# Designing a Minibinder Against an Alpha/Beta Fold Hydrolase

A surface that mixes charged and oily groups poses a chemical problem: a binder must cover the nonpolar parts while replacing the hydrogen bonds that polar groups lose when water leaves. This site on an alpha/beta fold hydrolase from Pseudomonadota is such a surface, with arginines and glutamines lying among aromatic rings and exposed loops.

Target sequence: MSAPRPTLLLLPGLLNDAQLWHAQRVALADVAECVVGDITQGENMRALATQVLAQMPPRFALAGFSLGGYVAQEILRIAPERVERLALLDTSARADSPERVAQRRAQEASVRGGKTFLGFGERLMRHYVHPSRWQDAALLERVRGMTQRLGVEVFVRQNRLEREDGRALLRAYTGPVLVLCGQDDTITPPTLHEEMAALAVQAQLVQIPACGHLSPLEQPQAVSDALREWLLA

Starting binder sequence: DLRLLLQYIAGDADPESSEEALEGIEEFFRRYPNASREVREFAREAYERIERSDEEEFEEFLDELEEEYGEYLRPLP

Predicted starting complex, target first:
């Protein structure tokens, strides 16, 4: 009789829900008990990470996508001993610049300025996905549906979470690390992932061809395979 | 400033039509009537160009904004 499957905490991105991770949850069911964390309810990054941790067993594997990568870094900051292995997907370990903070405030002002929020529009989505997906109506509507269902209050709340620098955390963490991105990610480019992989003590770097920022949806098999390898390493 | 105006023209819920972009500019000035002369002049020129545009010309305008101001229009993680 084999040991119990480890718990894998999967953290979504900005205006994403569990649908982001659906393919991975199905593909990894034989090797992990997948739990999708709720990162839509929190006044600040520390409070959000604490809420997520309260729902977890003492030890778990941790994967964060985009905003969820920053939440994963905060979890690592407050409870590194609980994180058996870390995966950072389509994300960054760099703090927001003052320019980035100003841009977030502008985004908040515009969505509250009387415009009806219908989720992310088609032009915005071109930044999220590889050009080969710009005409993939099913994929784009799936993402827009998530963003619309979660809505403007979640958008503002998540934009106000501070993106802190996590590079010292990665340098100190000694567990297995997966760093993964789409090769064509324009939101968090591959160079940010090369940086994170170079900082970690034992990291695997995976860059997926023909893939933008939304790697779990754009290349679900490749992402699932990388996570499986990392879980079993 | 210009970053705010650009979000009202072509931000996260980008306009489905030139009419939506024009409404965005109008809302910007309702909220920020004391915007700088440079921002007001940019907005005036954009408004006039969008107002006279057909659908293809409007899409070209948005492409030009992305090319010149993409950093302000790109989503954030």

The structures were modeled rather than measured, so every effect on binding is a prediction. Each trial mutated the 77-residue binder and was compared with the running best. Residues numbered above 77 belong to the target, and the rest to the binder unless stated otherwise.

## Trial 1: Positions 12 and 27

Mutating Asp12 to Phe and Glu27 to Asp gave a predicted gain, and the pair became the running best. In its loop, Phe12 kept the aspartate's contacts with Gln107, Leu124 and Phe155, added Val111 and Phe120, and made a backbone hydrogen bond to Ser110. A ring probably suits this oily patch better than a carboxylate. Asp27, in helix 2, had no lasting target contact, though its effect was not tested separately.

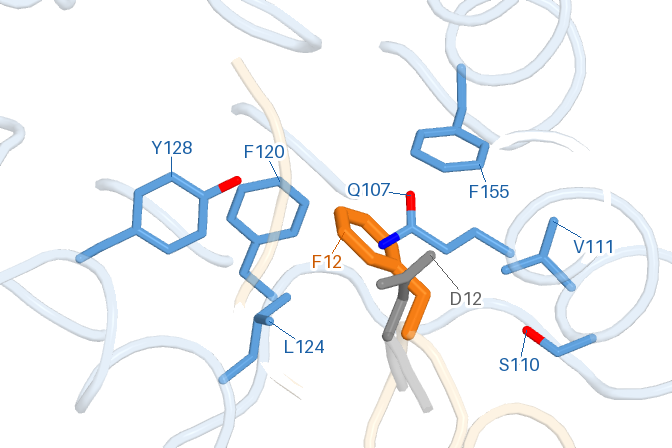
Asp12 to Phe near Val111, Phe120, Leu124 and Phe155, with the old side chain gray, the new one orange and target residues blue. These views use one predicted model apiece and draw its polar contacts as dashes; the text follows the consensus of the predictions, so the two can differ.

## Trial 2: Positions 4 and 76

Leu4 to Met with Leu76 to Tyr left the ranking essentially unchanged, and neither was kept. Met4, in helix 1, rested against Ala106. In the C-terminal tail, Tyr76 retained Arg100 and Gln103 but lost Arg104, while Pro77 traded Ile187 for the target's Ser66 and Tyr70. These changes may have offset one another.

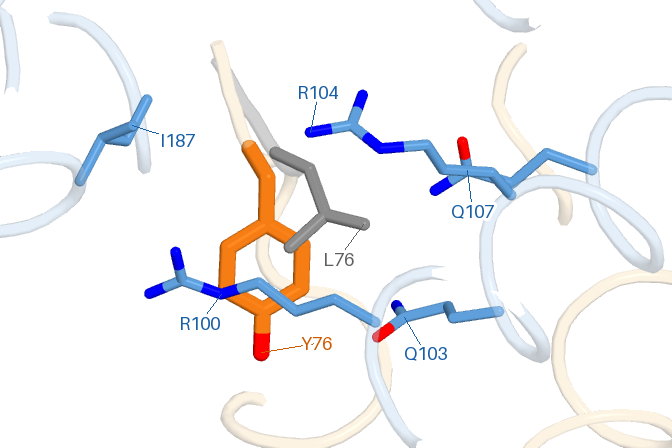
Leu76 to Tyr beside Arg100, Gln103 and Arg104.

## Trial 3: Positions 12 and 75

Phe12 to Trp with Pro75 to Met ranked lower. Trp12 reached Phe117 but gave up Gln107, Leu124 and the Ser110 bond. In the tail, Met75 exchanged His127 and Ile187 for Phe120 and Phe155. Both larger side chains thus met the same aromatic patch, possibly crowding it.

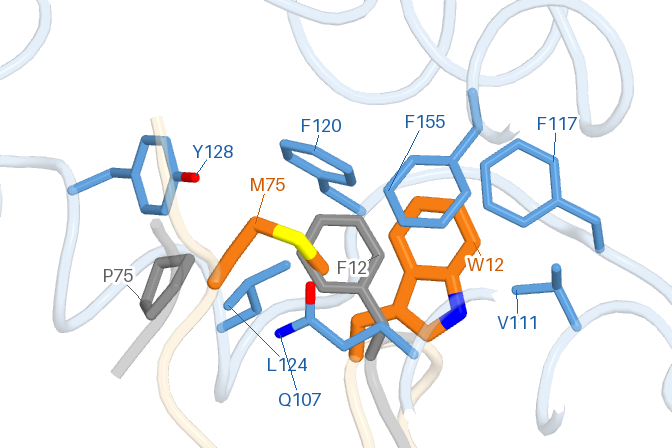
Phe12 to Trp and Pro75 to Met among Phe117, Phe120, Leu124 and Phe155.

## Trial 4: Positions 7 and 74

A predicted loss followed Gln7 to Phe and Arg74 to Leu. Phe7, in helix 1, added contact with Gln107. Leu74 left the arginine's partners, Thr186 and Ile187, for His127 and a backbone hydrogen bond to Gln107. Phe12 also lost its Ser110 bond, but the contacts single out no cause.

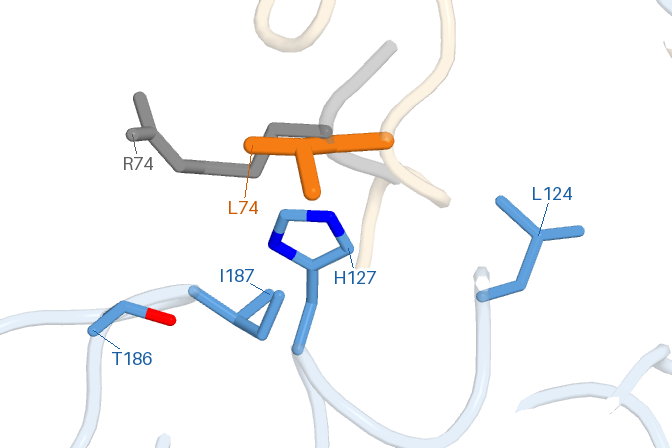
Arg74 to Leu near His127, Thr186 and Ile187.

## Trial 5: Positions 72 and 76

Tyr72 to Ile with Leu76 to Ile ranked higher and became the running best. At the end of helix 4, where the tyrosine had no persistent contact, Ile72 made a backbone hydrogen bond to Gln103. Ile76 kept the leucine's neighbors, Arg100, Gln103 and Arg104. Elsewhere, Ala13 bonded to Lys115 and Asp14 to Gly121, while Phe12 released Ser110. Beta-branched side chains restrict the backbone and may have positioned the tail better.

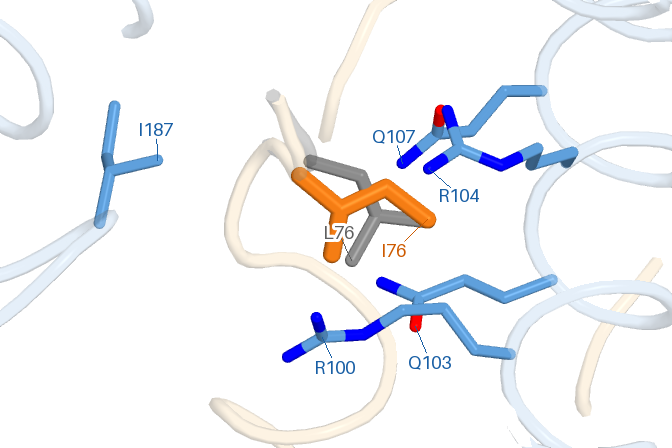
Leu76 to Ile against Arg100, Gln103 and Arg104.

## Trial 6: Positions 31 and 75

With Arg31 to Leu and Pro75 to His, the design was far less likely to bind, by the model. Leu31, in helix 2, lost only a glancing contact with Ala109. Pro75 had nestled against Leu124, His127, Tyr128 and Ile187, whereas the histidine merely grazed Gln107 and Ile187, and the binder changed its seating. Proline's compact, rigid ring may fit here in a way that neither histidine nor methionine could.

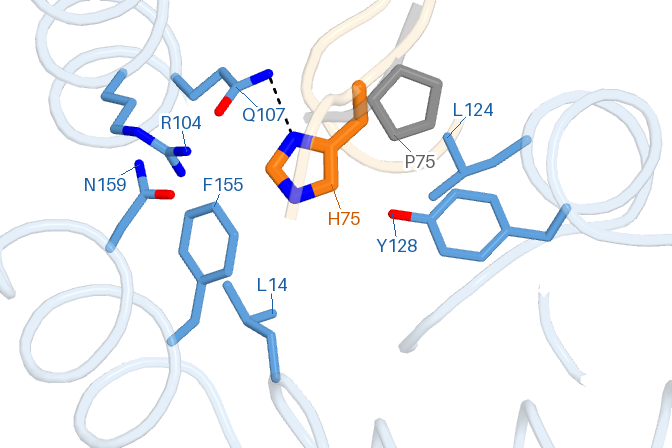
Pro75 to His near Gln107, Leu124 and Tyr128.

## Trial 7: Position 13

Ala13 to Arg produced a predicted gain and joined the running best. The arginine kept alanine's backbone bond to Lys115, lay against that residue, and added hydrogen bonds to the backbone of Ser110 and Gly113. Gln7 also gained a backbone bond to Ser110. This lone mutation earns the credit, probably because guanidinium can donate to carbonyls exposed where a target helix turns into a loop.

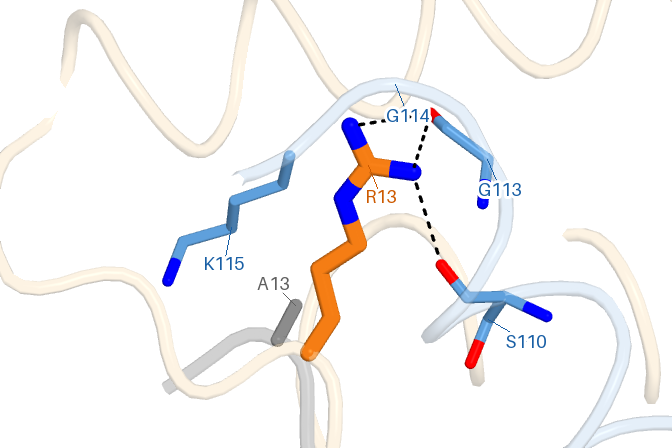
Ala13 to Arg beside Ser110, Gly113 and Lys115.

## Trial 8: Positions 7 and 16

The design ranked lower after Gln7 to Phe and Glu16 to Asp. Phe7 gained Gln103 but lost the Ser110 bond, and neighboring Tyr8 came away from Ala109. In the loop, Asp16 lost glutamate's salt bridge to Arg144, presumably for lack of reach. Either mutation could have been responsible.

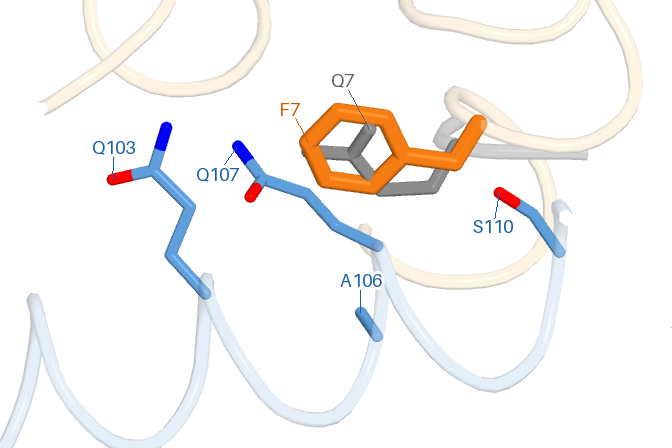
Gln7 to Phe along Gln103, Ala106, Gln107 and Ser110.

## Trial 9: Position 11

Gly11 to Leu was a predicted loss. Glycine had only brushed Leu124, while leucine pressed against Arg123, Leu124 and His127. Nearby, Asp14 traded its Gly121 bond for interactions with Lys115 and Arg144. The added contact did not pay, perhaps because this loop needs a backbone shape that glycine adopts most easily.

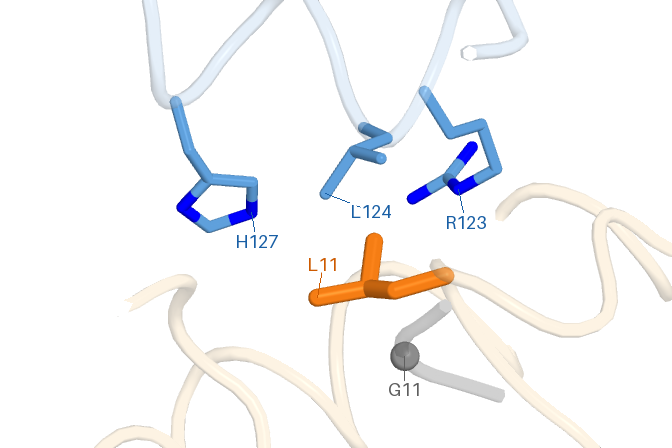
Gly11 to Leu facing Arg123, Leu124 and His127.

## Trial 10: Positions 3 and 73

Arg3 to Val with Leu73 to Phe made binding less likely, by the model. In helix 1, the long arginine had lain across Ala102 and Ala106, which valine apparently could not reach. Phe73, in helix 4, swapped a faint contact with Gln103 for one with His127, offering little in return.

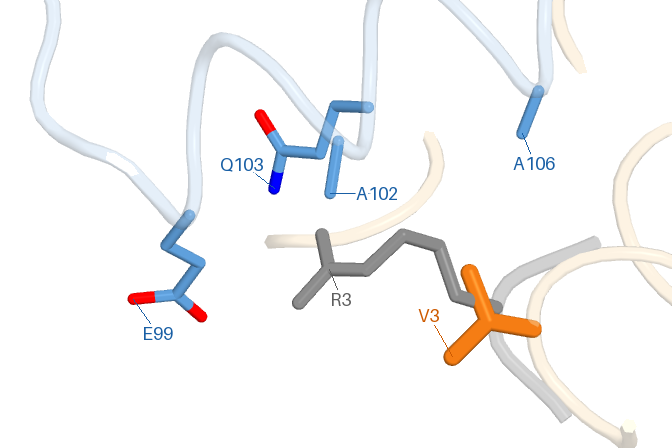
Arg3 to Val opposite Ala102 and Ala106.

## Trial 11: Positions 13 and 66

Arg13 to Glu with Glu66 to Gln brought a large predicted loss. Glu13, unable to donate hydrogen bonds through its carboxylate, left Ser110, Gly113 and Lys115 for Leu118. In helix 4, neutral Gln66 bonded to His127 but forfeited the salt bridge to Arg123. Both changes plausibly contributed.

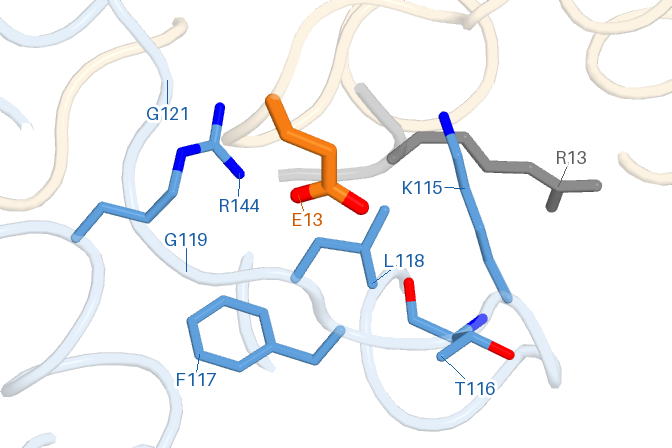
Arg13 to Glu near Lys115 and Leu118, with the old binder laid onto the new pose.

## Trial 12: Positions 11 and 59

Gly11 to Ala with Glu59 to Arg ranked below the running best. Ala11, like glycine, only skimmed Leu124. Arg59, in helix 4, kept a backbone bond to Arg123 but replaced a salt bridge with like charges. Repulsion, loop strain or both could explain the result.

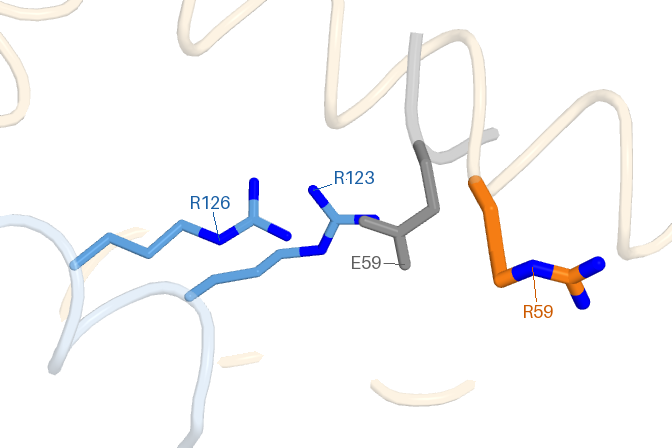
Glu59 to Arg near Arg123 and Arg126.

## Trial 13: Positions 7 and 76

Gln7 to Tyr with Ile76 to Leu ranked far lower. Tyr7 stayed against Ala106 and Gln107 but lost the Ser110 bond, and Arg13 lost its bonds to Ser110 and Gly113. The ring may have disturbed this network. Leu76 touched the same residues as isoleucine, so the contacts do not reveal its contribution.

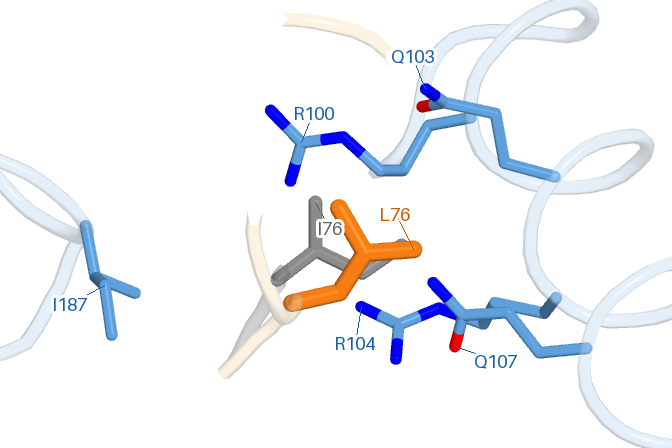
Ile76 to Leu beside Arg100, Gln103 and Arg104.

## Trial 14: Positions 13 and 59

A large predicted loss accompanied Arg13 to Leu and Glu59 to Arg. Leu13 found nonpolar partners in Val111 and Phe117 but surrendered the arginine's hydrogen bonds. Arg59 lost both the salt bridge and the backbone bond to Arg123. The new oily contact apparently could not cover these polar losses.

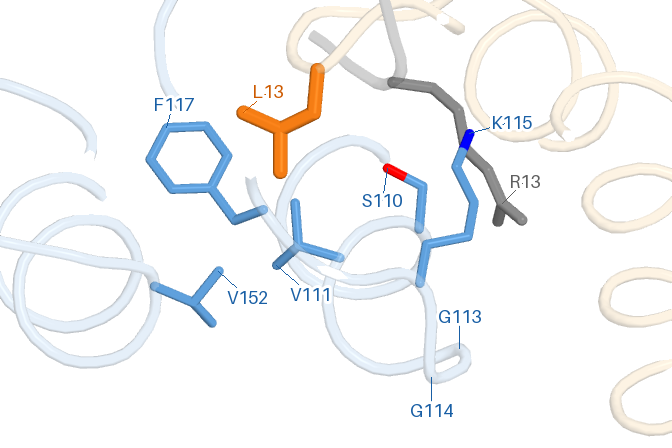
Arg13 to Leu among Ser110, Val111, Gly113 and Phe117.

## Trial 15: Positions 59 and 66

After Glu59 to Leu and Glu66 to Asp, the design was less likely to bind, by the model. Leu59 lost its bonds to Arg123. The shorter Asp66 kept its salt bridge and bonded to His127, but no longer lay along Arg123. A looser grip on that arginine was the likely cost.

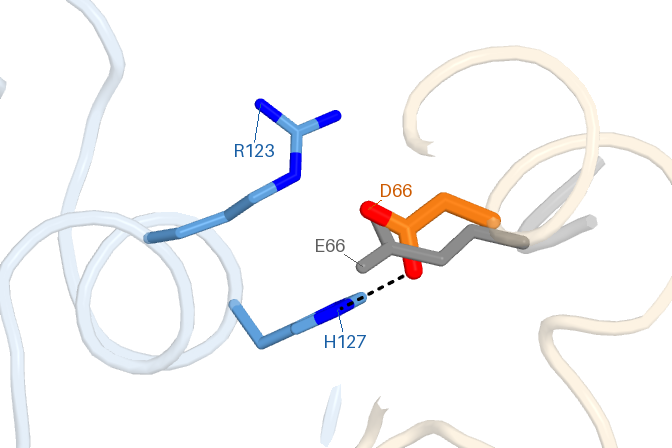
Glu66 to Asp beside Arg123 and His127.

## The final design

The overall best came from trial 7 and carried Asp12 to Phe, Ala13 to Arg, Glu27 to Asp, Tyr72 to Ile and Leu76 to Ile. It ranked far higher than the start, with a confidently predicted interface.

Final binder sequence: DLRLLLQYIAGFRDPESSEEALEGIEDFFRRYPNASREVREFAREAYERIERSDEEEFEEFLDELEEEYGEILRPIP

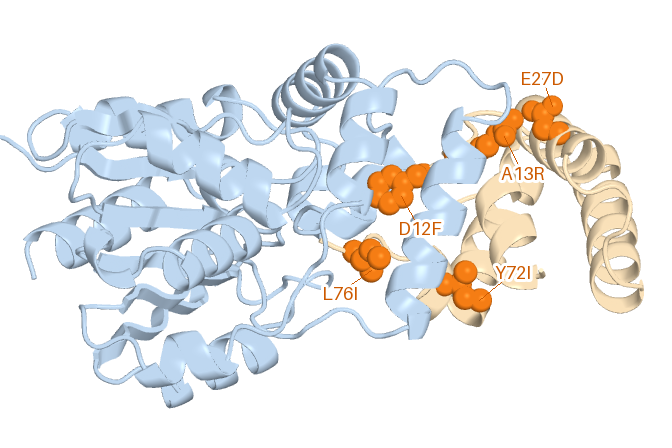
The final complex, target pale blue and binder pale orange, with side chains that differ from the start as orange spheres.

## What this target wants

In the binder's loop, the predictions favored flexible Gly11, a phenylalanine at 12 against Phe120, Leu124 and Phe155, and an arginine at 13 donating to the target's backbone. They also favored acids facing the target's arginines: Glu16 toward Arg144, and Glu59, Asp63 and Glu66 around Arg123. Helix 1 fared best with the reach of Arg3 and with Gln7, while the tail preferred Ile72, rigid Pro75 and Ile76, ending with Pro77 bonded to Arg104 and Arg163.

The predictions argued against aromatic rings at 7, side chains at 11, replacing Arg13 or Pro75, and removing negative charge near Arg123. Only Ala13 to Arg and Gly11 to Leu were tested alone, so the other preferences remain inferences from paired mutations and modeled contacts.